Side-chain swaps in a nanobody directed at a lipoyl-binding domain

The target is a lipoyl-binding domain-containing protein from Alphaproteobacteria, possibly a single domain of it. The site spans strands and loops that mix glutamates, serines and hydrophobic residues.

Target sequence: MTPIVVPEGLWEDGEDAVLSSWLYGEGDAVAEGSVVAEVMVGKTSYEMTAPAAGSLRIAVSEEAEVAGGTVIGHIA

Starting nanobody (VHH) sequence: QVQLQESGGGLVQAGGSLRLSCATSTHDASKYTFAWFRQAPGKEREFVAVLSWRYDRTDYANSVKNRFTISRDNAKNTVYLQMNSLKPEDTAVYYCAARRGTMLRLDEEDYDNWGQGTQVTVSS

Residues are numbered sequentially along each chain, without an antibody scheme. All structures and outcomes here are computed predictions, untested by experiment.

In the starting binder, K31 of CDR1 rests on target L23, while R54 of CDR2 hydrogen bonds to target S21 and the S20 backbone and forms a salt bridge with E62. In CDR3, R99 and R105 pair with target E47, R100 meets target L23 and Y24, T102 hydrogen bonds to target E38, and M103 lies against target S45 and E47.

Swapping R to T at position 57, in the binder's CDR2, is predicted to favor binding. Neither residue keeps a steady contact with the target, so the contacts do not explain the gain. This variant becomes the working design.

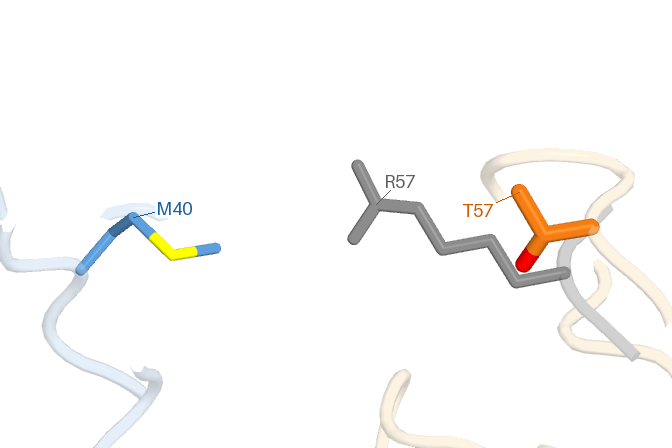
R to T at binder position 57, with the old side chain gray, the new one orange and target M40 blue. These views use one predicted model apiece and draw its polar contacts as dashes; the description keeps to bonds found in a majority of the models.

For the binder carrying G to R at position 101, in CDR3, modelled association is strongly disfavored relative to the working design. G101 only grazes target L23 and E38, and the variant cannot be placed with confidence. There may be too little room for a long side chain, and glycine stays.

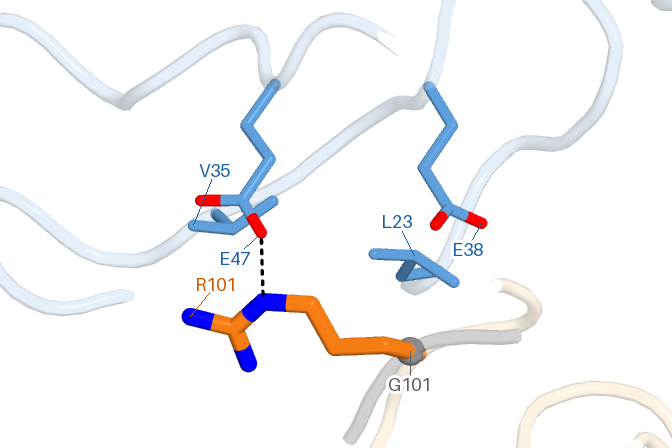
G to R at position 101, with target L23, V35, E38 and E47.

The variant with R to N at position 54 shows a loss in predicted affinity. In the working design, R54 hydrogen bonds to target S21 and pairs with E62, whereas the variant has no reliable pose. Asparagine can form hydrogen bonds, but it is short and neutral, which probably costs the link to E62.

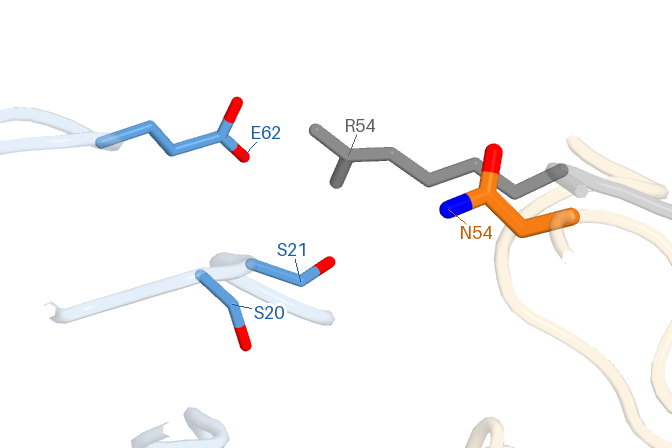
R to N at position 54, with target S20, S21 and E62.

Swapping R to L at position 54 is predicted to disfavor binding strongly. No dependable complex emerges. A leucine side chain can supply neither the hydrogen bond to target S21 nor the charge for E62, so it seems poorly matched to this polar patch.

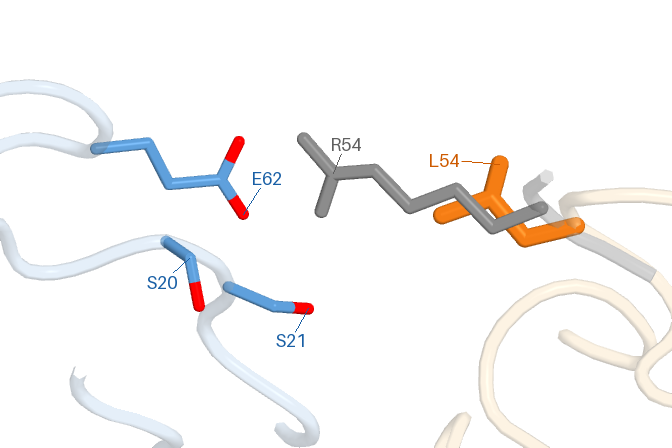
R to L at position 54, with target S20, S21 and E62.

With Y to S at position 55, in CDR2, computed association is weaker than for the working design. Y55 only brushes target S20 and S21, yet with serine the binder's placement becomes uncertain. Such light contacts explain little, though the ring may help to shape the loop.

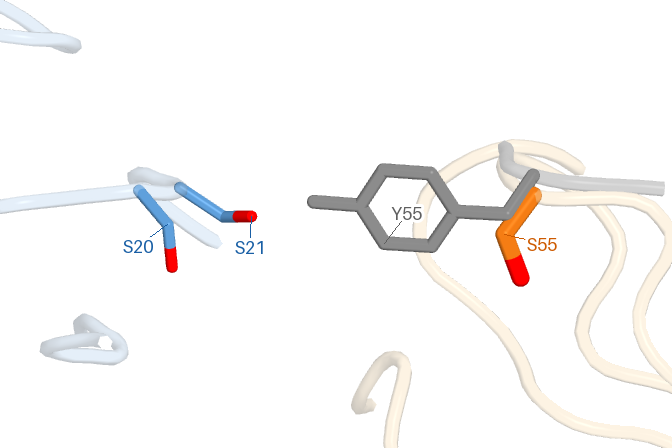
Y to S at position 55, with target S20 and S21.

The variant with R to Y at position 100, in CDR3, suffers a large loss in predicted affinity. R100 lies against target L23 and Y24 and hydrogen bonds to both Y24 and the L23 backbone. The variant finds no settled pose, perhaps because a rigid ring cannot reproduce this combination of packing and hydrogen bonding.

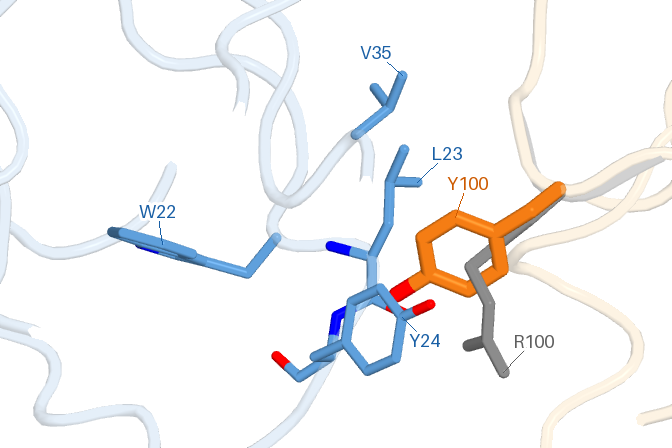
R to Y at position 100, laid onto the earlier design's pose, with target W22, L23, Y24 and V35.

Swapping T to G at position 102, in CDR3, is expected to disfavor binding strongly. T102 holds target E38 through backbone and side-chain hydrogen bonds, while the variant has no well-defined position on the target. Glycine removes the hydroxyl and may also loosen the backbone that faces E38.

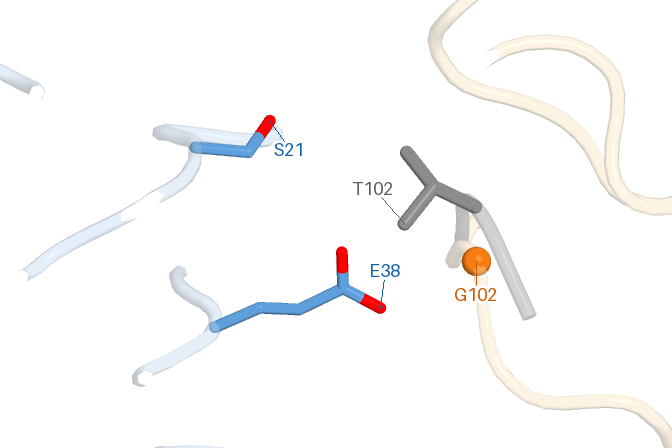
T to G at position 102, with target S21 and E38.

For the binder carrying R to K at position 105, in CDR3, predicted association is on par with the working design. The salt bridge from R105 to target E47 gives way to a glancing contact. That bridge may be dispensable, possibly because binder R99 also pairs with E47. The working design keeps arginine.

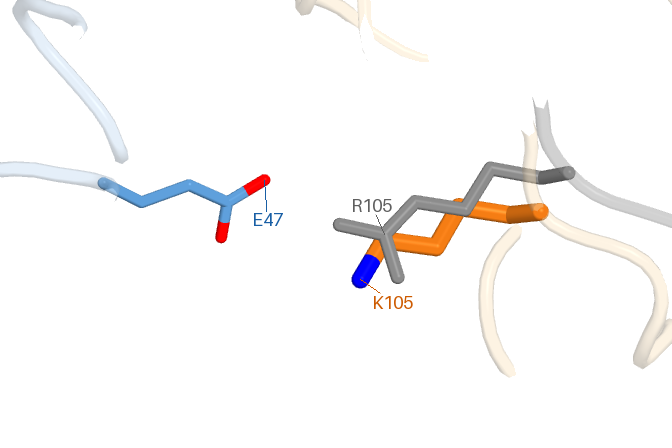
R to K at position 105, with target E47.

The variant with K to R at position 31, in CDR1, loses predicted affinity. K31 leans on target L23, and the arginine variant cannot be positioned reliably. Since the charge is unchanged, the broad, polar guanidinium group may simply fit less well beside the leucine.

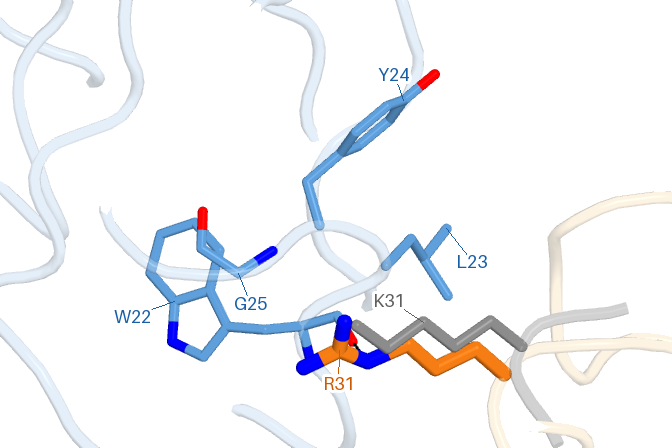
K to R at position 31, with target W22, L23, Y24 and G25.

Swapping R to H at position 54 strongly disfavors modelled binding. The arginine's links to target S21 and E62 give way to an uncertain pose. Histidine is shorter and mostly uncharged at neutral pH, which likely makes it a poor partner for the glutamate.

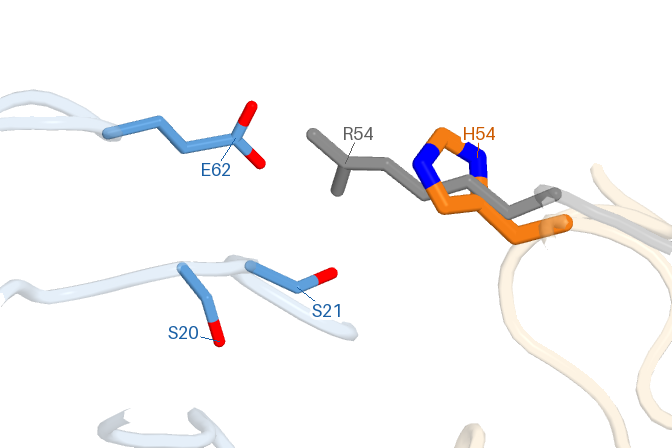
R to H at position 54, with target S20, S21 and E62.

With G to F at position 101, predicted association falls far below that of the working design. Glycine sits lightly against target L23 and E38, and phenylalanine yields no convincing complex. Since an aromatic and a charged replacement fare alike, bulk is the probable obstacle.

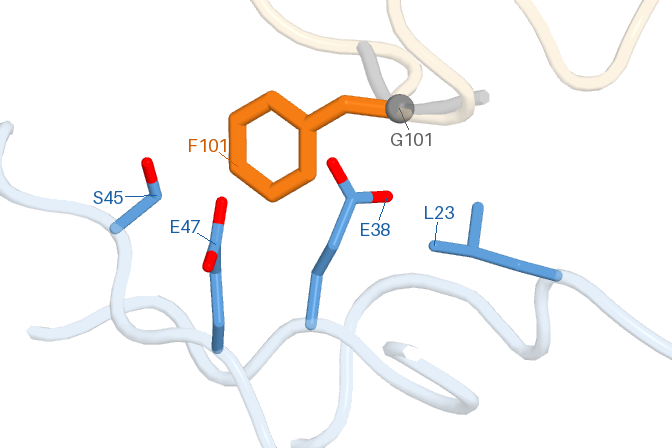
G to F at position 101, with target L23, E38, S45 and E47.

The variant with R to L at position 100 shows a loss in computed affinity. Its pose is unresolved. Leucine could in principle pack against target L23 and Y24, but its side chain cannot hydrogen bond to them as arginine does, suggesting that packing alone is insufficient.

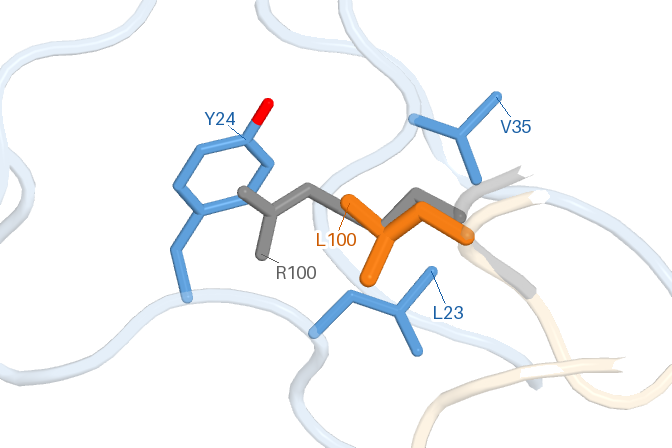
R to L at position 100, with target L23, Y24 and V35.

Swapping R to S at position 54 is predicted to weigh heavily against binding. The binder no longer has a clear placement. Serine is polar, but it lacks the charge to pair with target E62 and probably the reach to replace arginine at S21.

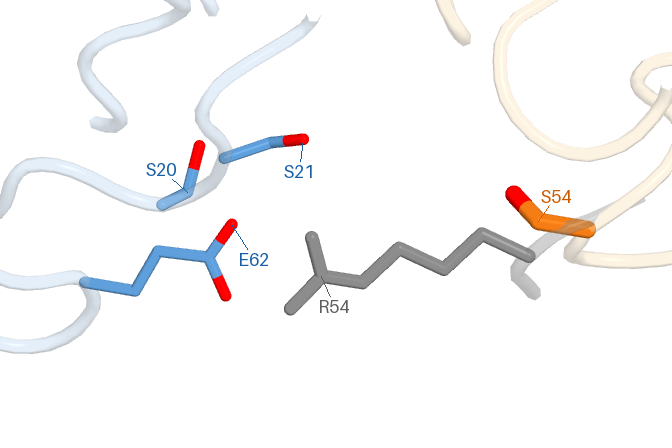
R to S at position 54, with target S20, S21 and E62.

For the binder carrying R to K at position 54, modelled association is favored over the working design. K54 preserves the hydrogen bond to target S21 and the salt bridge with E62, and regains the bond to the S20 backbone seen in the starting complex. A long, positive side chain appears to be the requirement, and lysine's compact tip may suit the patch better. The swap is carried forward alongside T57.

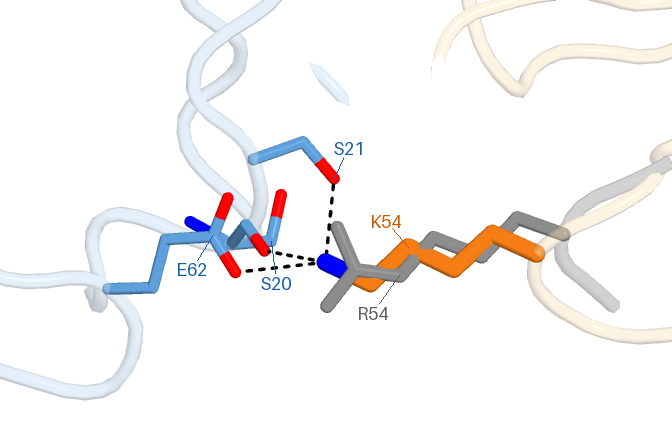
R to K at position 54, with target S20, S21 and E62.

The variant with K to Y at position 31 gains predicted affinity. In the working design, K31 rests on target L23 and hydrogen bonds to the W22 backbone. Y31 instead spreads across target W22, L23 and Y24 and hydrogen bonds to the G25 backbone, while binder Y55 gains a hydrogen bond to target S21. The ring plausibly covers this hydrophobic stretch more fully while still offering a polar tip. Y31 joins the working design.

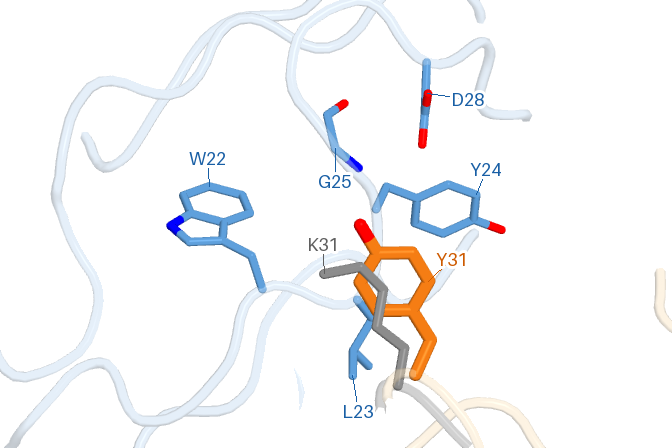
K to Y at position 31, with target W22, L23, Y24, G25 and D28.

Swapping K to H at position 54 is predicted to disfavor binding strongly. K54 engages target S20, S21 and E62, whereas histidine again leaves the pose in doubt. This supports the inference that length and positive charge matter here, and lysine stays.

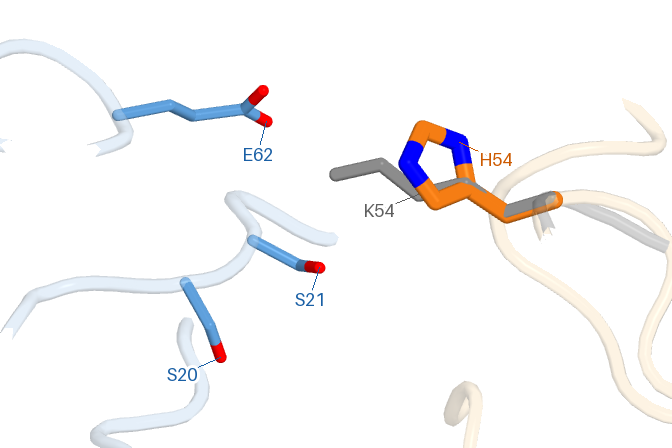
K to H at position 54, with target S20, S21 and E62.

With Y to W at position 55, computed association is stronger than for the working design. The hydrogen bond from Y55 to target S21 disappears, and W55 only skims S20 and S21, so the contacts do not account for the gain. Together with the serine variant, it suggests a preference for a large aromatic residue. W55 is kept.

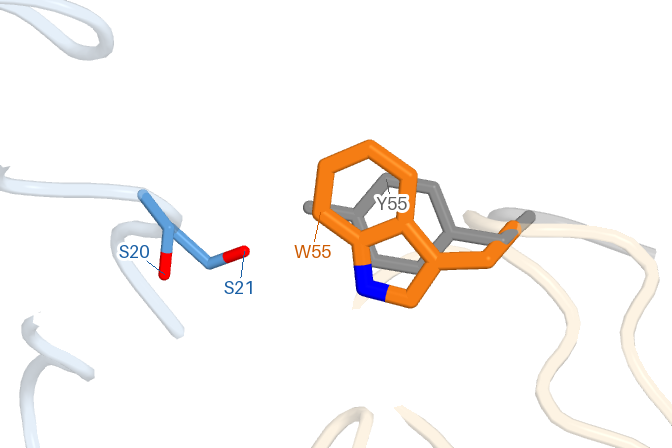
Y to W at position 55, with target S20 and S21.

The variant with T to L at position 102 shows a large loss in predicted affinity. T102 nestles against target E38 and hydrogen bonds to it, while the leucine variant has no trustworthy pose. Both glycine and leucine lack a hydroxyl, which points to that group as important, although leucine's bulk may also interfere. Threonine is retained.

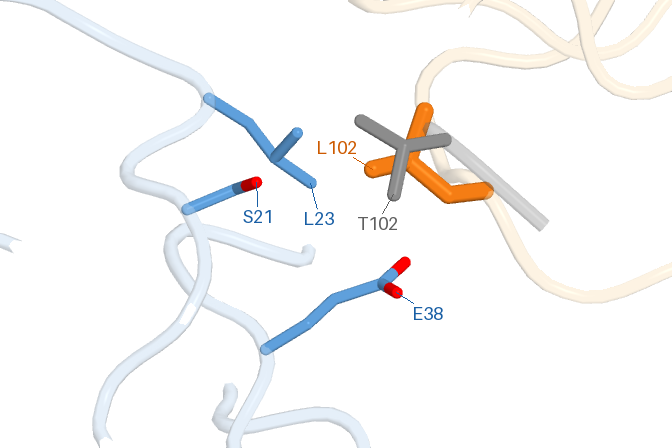
T to L at position 102, with target S21, L23 and E38.

The best design overall combines K to Y at position 31, R to K at position 54, Y to W at position 55 and R to T at position 57. Its predicted binding is far better than that of the starting nanobody, and its interface is modelled with confidence.

Final nanobody sequence: QVQLQESGGGLVQAGGSLRLSCATSTHDASYYTFAWFRQAPGKEREFVAVLSWKWDTTDYANSVKNRFTISRDNAKNTVYLQMNSLKPEDTAVYYCAARRGTMLRLDEEDYDNWGQGTQVTVSS

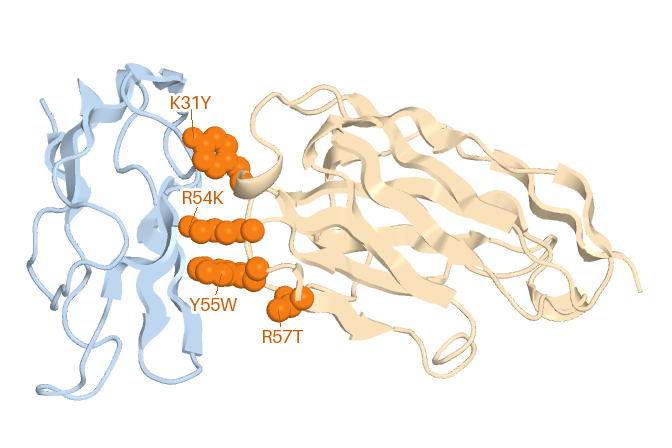
The final complex, with the target pale blue, the binder pale orange and the side chains that differ from the start as orange spheres.

The predictions favor a binder that meets the target's glutamates with charged or hydrogen-bonding partners and covers the stretch from W22 to G25. Binder position 54 calls for a long, positive side chain, preferably lysine, facing target S20, S21 and E62. Position 31 does best with tyrosine across the hydrophobic stretch, position 100 with arginine against target L23 and Y24, and position 102 with threonine at target E38. Binder R99 and R105 pair with target E47, with lysine tolerated at 105, and binder M103 rests on target S45, although positions 99 and 103 are untested. Tryptophan at 55 and threonine at 57 are favored for reasons the contacts leave open. The predictions argue against bulk at 101, short or neutral residues at 54, leucine or tyrosine at 100, loss of the hydroxyl at 102, serine at 55 and arginine at 31.